Nanobody designs against a PTS EIIA type-2 domain

The surface covered by the binder ran across helices, strands and loops of a PTS EIIA type-2 domain-containing protein from Bacteria candidate phyla. It mixed exposed hydrophobic side chains with charged ones, most of them basic. The binder was a 123-residue nanobody.

Target sequence: MEILDILHPQCVNLNLKAKTKNELFEEMVDMMAAAGLLTNKKTALAAVKEREKLMSTGIGDGVAIPHAKCNAAEHLVAAFGRTGTGINYQSLDDEPVYLIFLLVTPESESSPHVKALARISRLLKHKFLRQSLLEAKTAQEVLDIIRDEDRRI

Starting nanobody: QVQLVESGGGLVQAGGSLRLSCAASGFDSDYPVYGWYRQAPGKEREFVAAINIILEKTYYADSVKGRFTISRDNAKNTVYLQMNSLKPEDTAVYYCAVGAVPLSPVPEEYDYWGQGTQVTVSS

The predicted pose of the binder on its target:
């Protein structure tokens, strides 16, 4: 699977307005719903919040991967977001978060869920990629950057 | 494919120490996190400690912070959990795991798990 199979162009936001972690979840889930990718926005938001309570999905180096398995989409879908001000996310390294991949996966798609999380995390381990995403000026640039790096790994 | 084998468990008196080992073989260098989790009978699997080899950071559950130390020997491809000042509450099966998102009790968020090693702390 390639990441662009699950990341829709309409779900790329380079200028998130959220100031808190919960506002971030709301803003990103709202974007996915507006793109027609969710069958139940309320269920998706609740599931992401519940998963976050178990342990922070802020994986370090300014990156978070909020996610949930819930029946709020017909297929695994992702969204990308960026904020310039940083969000206090209670990440594992105690640093603010600037780059966010949010993932919603139907309960029936357990294997794709794990593989997508692993692949997104591997992609974002590269400092050059994170810097390129921080400097991207358009949604298409984000998609191109992700596509090129995803195909190399 | 990755295989994880835990060792070093056993019976120890409260206040004692144990060192757990997690030997990894068949390893793909792309997994950034090695973690230790534990599960007491009738309870949910809980996070203990993790080391992220990409970020070069360690993380600990509050209940073990200051008592447990996670480390890795790159030459041996082995992750260790040094457990000091053990308490009866630390009694559990301890599991080693690898994945991309280290801090979840949900098995589907980790690609590989060991079979577990029993730690029993007598009072």
């Amino acid at each position: 699977m390639e990441i662009l199979d699950i990341l829709h162009p309409q779900c790329v936001n380079l200028n998130l307005k959220a100031k808190t972690k919960n506002e971030l979840f709301e803003e990103m889930v709202d974007m996915m719903a507006a793109a027609g990718l969710l069958t139940n926005k309320k269920t998706a938001l609740a599931a992401v919040k519940e998963r976050e309570k178990l342990m922070s999905t802020g994986i370090g180096d300014g990156v978070a991967i909020p996610h949930a398995k819930c029946n709020a989409a017909e297929h695994l879908v992702a969204a990308f977001g960026r904020t310039g001000t940083g969000i206090n996310y209670q990440s594992l390294d105690d640093e603010p978060v600037y780059l966010i991949f949010l993932l919603v996966t139907p309960e029936s798609e357990s294997s794709p869920h794990v593989k997508a999380l692993a692949r997104i995390s591997r992609l974002l381990k590269h400092k050059f990629l994170r810097q390129s995403l921080l400097e991207a000026k358009t949604a298409q640039e984000v998609l191109d950057i992700i596509r090129d790096e995803d195909r190399r790994i | 494919q990755v295989q994880l084998v835990e060792s070093g468990g056993g019976l120890v008196q409260a206040g004692g120490s144990l060192r757990l080992s997690c030997a990894a073989s068949g390893f793909d260098s792309d997994y950034p996190v090695y973690g230790w989790y534990r599960q007491a009978p009738g309870k949910e699997r809980e996070f203990v400690a993790a080391i992220n080899i990409i970020l070069e950071k360690t993380y600990y559950a509050d209940s073990v912070k200051g008592r447990f130390t996670i480390s890795r020997d790159n030459a041996k491809n082995t992750v260790y959990l040094q457990m000091n000042s053990l308490k009866p509450e630390d009694t559990a099966v301890y599991y080693c795991a690898v994945g991309a998102v280290p801090l979840s009790p949900v098995p589907e968020e980790y690609d590989y798990w060991g079979q577990g090693t029993q730690v029993t702390v007598s009072s």

All structures and binding effects here were computed and would need experiments to confirm them. Residues were numbered sequentially along each chain, without an antibody numbering scheme. Each design was built on the best one so far, the incumbent, and compared with it.

At the start, CDR3 supplied most of the interface, reaching from target R51, L54 and M55 across H67 to the helix carrying V114, L117 and A118. CDR2 touched target I59, L92 and K125, while D30 in CDR1 paired with target R122.

S29→E + V101→L versus the starting nanobody: the predicted advantage went to the variant. Position 29 in CDR1 had no steady contact before or after. In CDR3, V101 had rested on target H67 and L117, whereas the longer leucine kept only L117, and binder I54 left target K125. These contacts did not explain the gain, and neither mutation was tested alone. Both were carried forward.

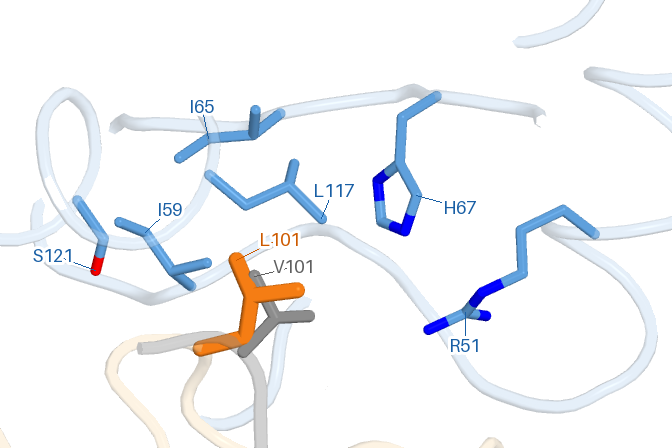
V101→L near target H67 and L117, with the old side chain gray, the new one orange and target residues blue. Each close-up shows one of several predicted models, with close polar atoms joined by dashes; the text follows the consensus of the predictions, so the two can differ.

The predicted binding verdict on Y59→A was steady. This CDR2 position touched target M55 as either tyrosine or alanine, and binder K57 picked up target L92. The aromatic ring therefore seemed dispensable in this setting. With no clear gain, the incumbent kept Y59.

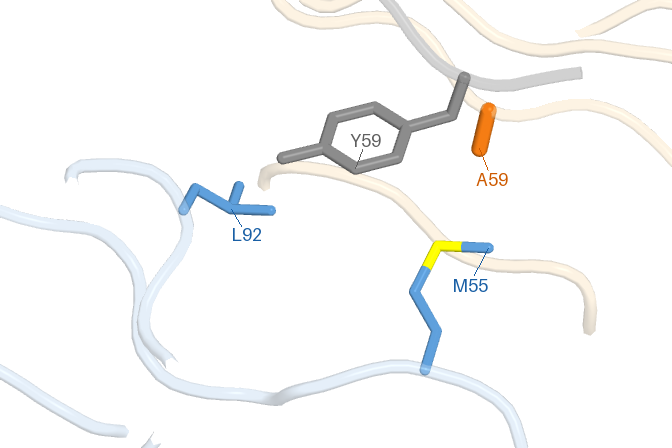
Y59→A with target M55 and L92.

Grafting A100→M onto the incumbent left its modelled grip about the same. In CDR3, alanine had sat against target A118 and made a backbone hydrogen bond to S121. Methionine leaned on target R122 instead, and binder D30 lost its salt bridge to that arginine. The longer chain apparently traded contacts without adding anything, and it was not kept.

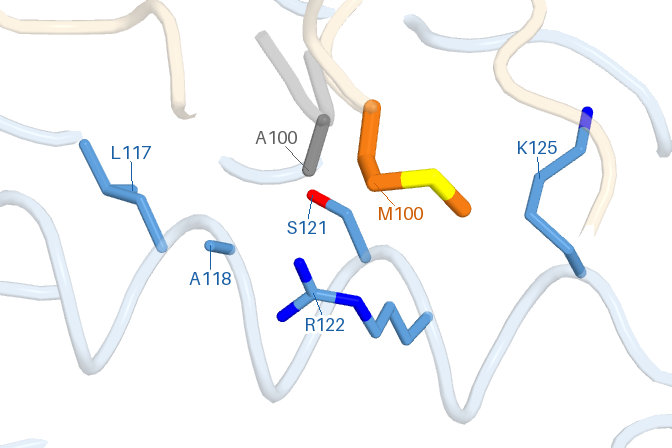
A100→M beside target A118, S121 and R122.

S104→D + D111→S versus the incumbent: a large predicted advantage to the incumbent. The variant could not be placed reliably on the target. Before these CDR3 mutations, S104 had hydrogen-bonded to target R51 and D111 had lain against target V114. An acid near an arginine might have looked attractive, but the pair altered two contacting residues and the damage could not be assigned to either.

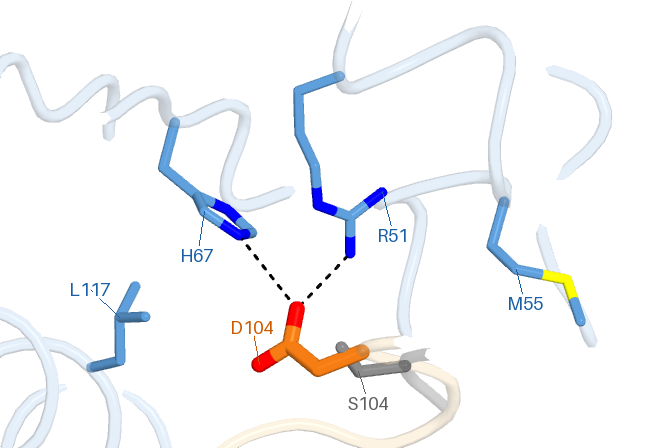
S104→D with target R51, M55, H67 and L117.

For V33→N, the computed verdict was improved binding. Neither valine nor asparagine at this CDR1 position made a steady target contact, so the interface offered no direct explanation. An effect on the shape of the neighbouring loops was possible but not demonstrated. N33 joined the incumbent.

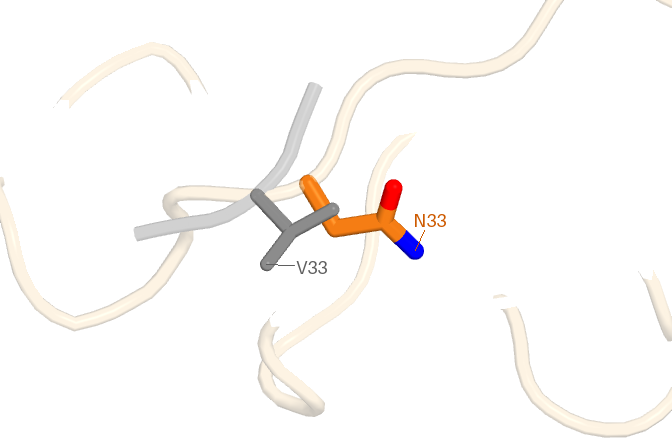
V33→N, with no target residue close enough to be drawn.

Introducing E109→T was predicted to loosen the grip severely. This CDR3 glutamate had formed a salt bridge with target R51 and had both hydrogen-bonded to and rested against target H67. With threonine, no dependable binding arrangement emerged. A short, neutral side chain presumably could neither reach these partners nor balance the arginine's charge. E109 stayed.

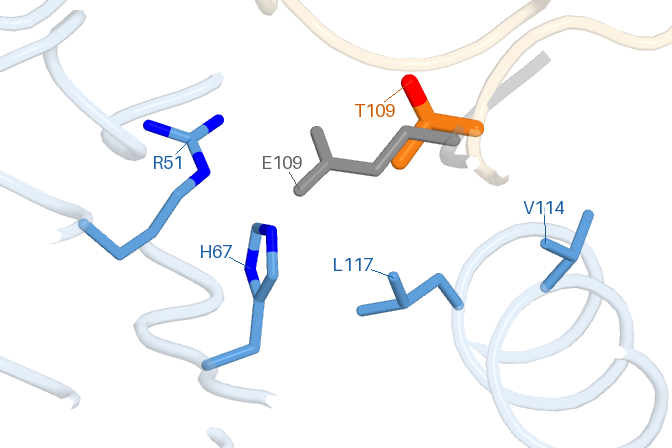
E109→T with target R51, H67, V114 and L117.

E29→Q versus the incumbent: the incumbent held the predicted advantage. In the current model, E29 made a backbone hydrogen bond to target K125, while glutamine had no steady contact. Binder K57 also lost a salt bridge to target D94, and binder A100 its bond to target S121. Since the backbone is common to both residues, the effect was probably indirect, perhaps through weaker attraction to the basic patch around target R122 and K125.

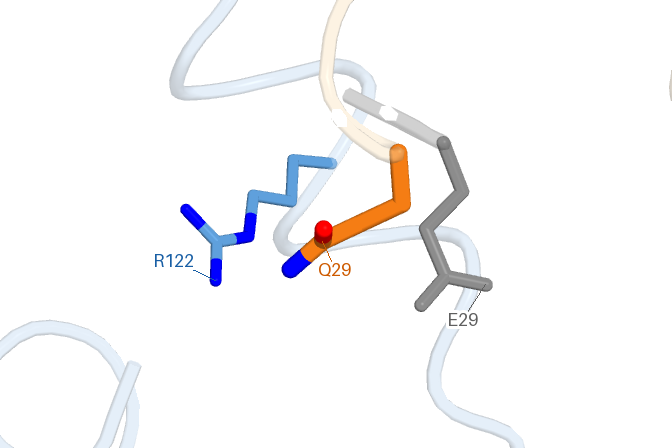
E29→Q near target R122, with the old binder laid onto the new pose.

The verdict on L103→Y + E109→D was much worse predicted binding, with no trustworthy pose. In CDR3, L103 had bridged target M55 and L92, and E109 had engaged target R51 and H67. Aspartate preserved the charge but was one carbon shorter, and tyrosine brought bulk and a hydroxyl to a hydrophobic contact. Either could have been responsible, and both were dropped.

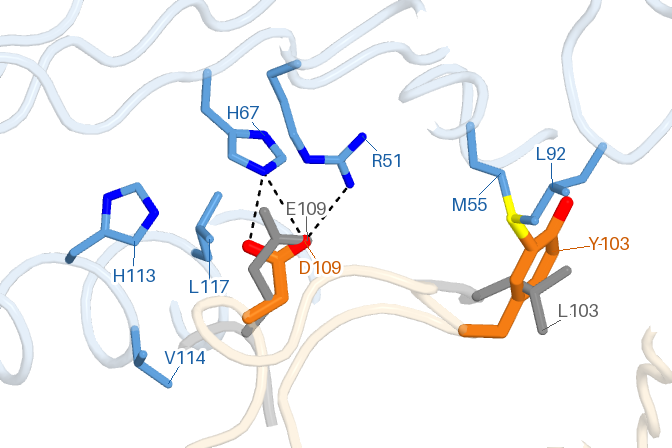
L103→Y + E109→D among target R51, M55, H67 and L92.

Placing A100→P on the incumbent greatly improved its predicted grip. Alanine had touched target A118 and bonded to S121 through the backbone. Proline lacked that bond in this model but nestled against target V114, L117 and A118. Further along CDR3, E108 reached target K69 and D111 formed a salt bridge with target K115, although binder K57 lost target D94 and binder P102 lost target L92. The compact ring probably both fitted the hydrophobic helix face and restrained the loop. P100 was carried forward.

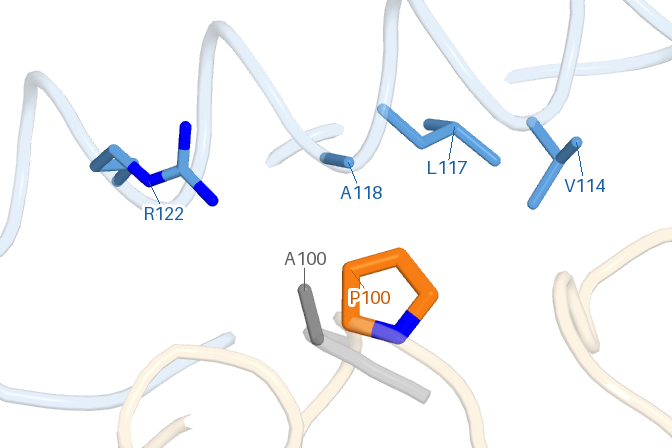
A100→P against target V114, L117 and A118.

P100→A + L103→F versus the incumbent: the prediction strongly favored the incumbent. Alanine returned to target A118 and S121, giving up V114 and L117. Binder E108 left target K69, while binder P102 regained target L92. Phenylalanine touched target M55 and L92 just as leucine had. Undoing the proline could have accounted for the loss by itself, so the effect of F103 remained unresolved.

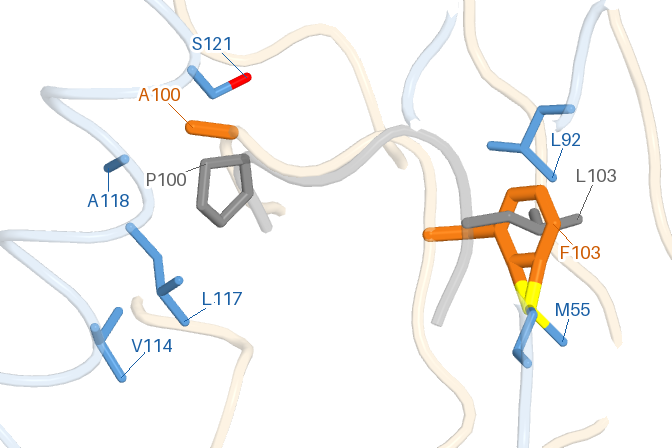
P100→A + L103→F with target M55, L92, V114, L117 and A118.

With P105→R, the modelled verdict was worse binding. This CDR3 proline had covered target L54 and M55, and arginine kept only M55. A new backbone hydrogen bond from binder P100 to target S121 did not compensate. A flexible, charged chain was likely a poorer match for this hydrophobic pair than a rigid ring, and P105 was retained.

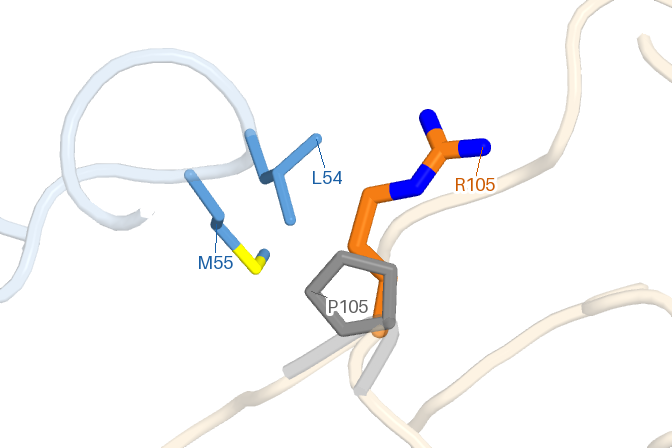
P105→R beside target L54 and M55.

Grafting D28→F + L55→F onto the incumbent improved its expected grip. Position 28 in CDR1 had no steady contact in either form. In CDR2, L55 had also lacked one in the incumbent, but phenylalanine settled on target L92 and D93. Binder N52 and P102 gathered around L92 too, while binder L101 lost target L117. Fuller burial of L92 was a plausible reason, though neither mutation was isolated. Both entered the incumbent.

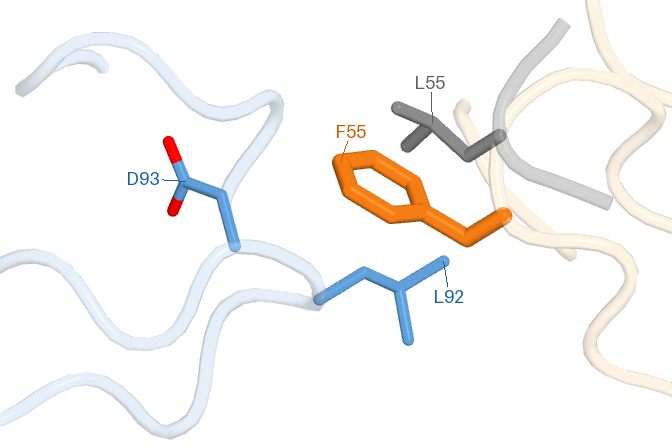
Binder L55→F next to target L92 and D93.

E109→L versus the incumbent: a wide predicted margin for the incumbent. The variant had no credible placement on the target. Leucine offered bulk but could reproduce neither the salt bridge to target R51 nor the hydrogen bond to H67. Together with the threonine result, this suggested that the site depended on the glutamate's carboxylate.

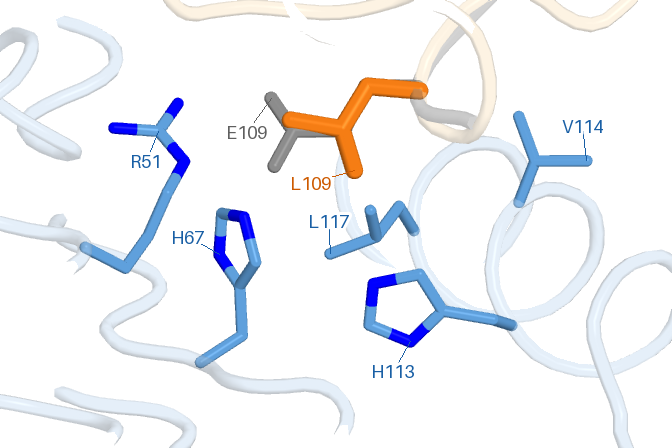
E109→L near target R51 and H67, with the variant laid onto the earlier design's pose.

The computed verdict on L101→G + D111→E was weaker binding. L101 had only grazed the target, and glycine made a backbone hydrogen bond to target S121. At binder position 111, glutamate still touched target V114 but lost the aspartate's packing and salt bridge with K115. Binder F47, F55 and P102 found target M55, G60 and T57, respectively, but P102 left target L92 and binder E108 left target K69. A misplaced charge or a more flexible CDR3 could have explained the decline. Neither mutation was kept.

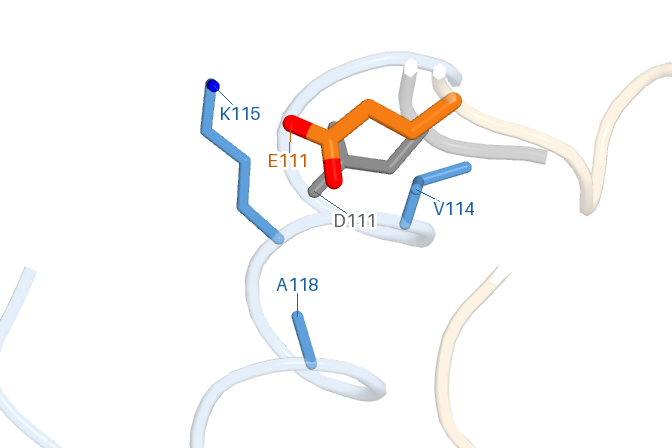
D111→E with target V114, K115 and A118.

Adding Y59→W + S104→Y was predicted to weaken the grip greatly. Tryptophan extended the CDR2 contact from target M55 to L92, and tyrosine also landed on M55, where serine had merely brushed target R51. A few contacts appeared elsewhere, including binder L101 on target L117, but binder L103 lost M55 and binder E108 lost target K69. The two large rings may have crowded L103 off the methionine. The incumbent stood.

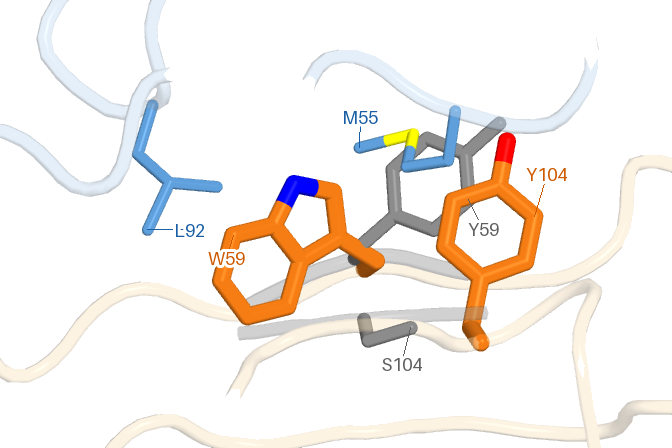
Y59→W + S104→Y around target M55 and L92, with the old binder laid onto the new pose.

Y31→W + P100→I versus the incumbent: the incumbent was far ahead in predicted binding. In CDR1, Y31 had touched target A118, whereas tryptophan found no steady partner. Isoleucine contacted target V114 and A118, where proline had held L117 and A118. Binder L101 and L103 gained target L117 and L92, but binder D111 came away from target V114 and K115, and binder E108 from target K69. Larger residues may have disturbed the fit along the helix, although their separate effects were unknown.

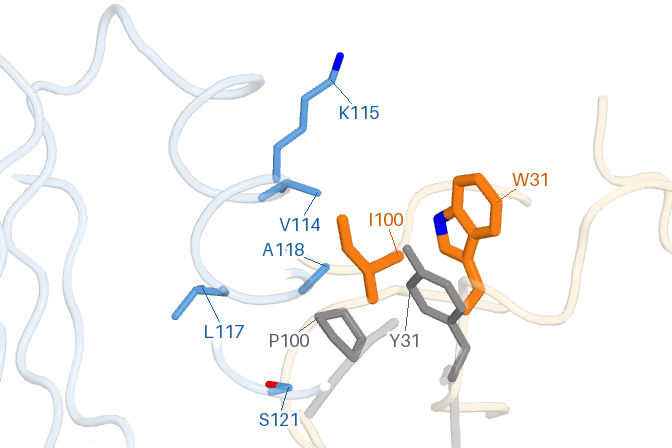
Y31→W + P100→I along target V114, K115, L117 and A118.

For P100→H + V106→E, the predicted verdict was much poorer binding, and the pose became too uncertain to interpret. P100 had rested on target L117 and A118, and V106, also in CDR3, on target R51. Histidine put a larger, polar ring at a hydrophobic site, while glutamate added a charge near an arginine already paired with binder E109. Either might have disrupted the loop, and neither was kept.

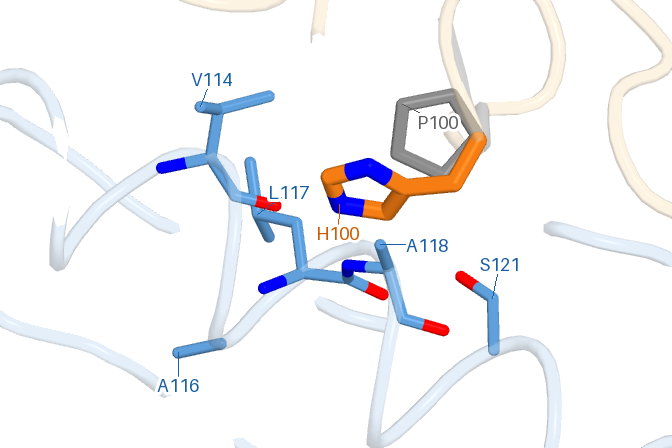
P100→H near target V114, L117 and A118, with the variant laid onto the earlier design's pose.

The best design overall carried D28→F + S29→E + V33→N + L55→F + A100→P + V101→L. It was predicted to bind far better than the starting nanobody, and its interface was modelled with confidence.

Final nanobody: QVQLVESGGGLVQAGGSLRLSCAASGFFEDYPNYGWYRQAPGKEREFVAAINIIFEKTYYADSVKGRFTISRDNAKNTVYLQMNSLKPEDTAVYYCAVGPLPLSPVPEEYDYWGQGTQVTVSS

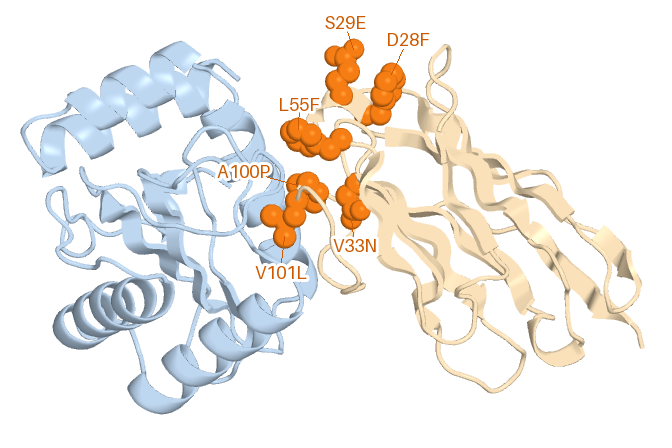
The final complex, with the target pale blue, the binder pale orange and side chains that differ from the start as orange spheres.

For this target, the predictions favored a CDR3 with compact hydrophobic residues and well-placed acids. The clearest requirements were glutamate at binder position 109, facing target R51 and H67, and proline at position 100, against target L117 and A118. Binder P105 suited target L54 and M55, with L103 alongside on M55. Binder D111 paired with target K115, and D30 with target R122 and K125, though neither acid was tested alone. Around target L92 and D93, the favored design placed binder F55, with N52, K57 and P102 also on L92. Away from steady side-chain contacts, the models preferred E29 to glutamine and N33 to valine, while Y59 could shrink at little apparent cost.

The predictions argued against replacing binder E109, giving up P100 or putting arginine at position 105. Paired mutations that added large rings around target M55 or A118, or acids at binder positions 104 and 106, also fared badly, although those warnings applied to the combinations. The favored binder covered the exposed hydrophobic patches without crowding them and kept its carboxylates within reach of the target's basic residues.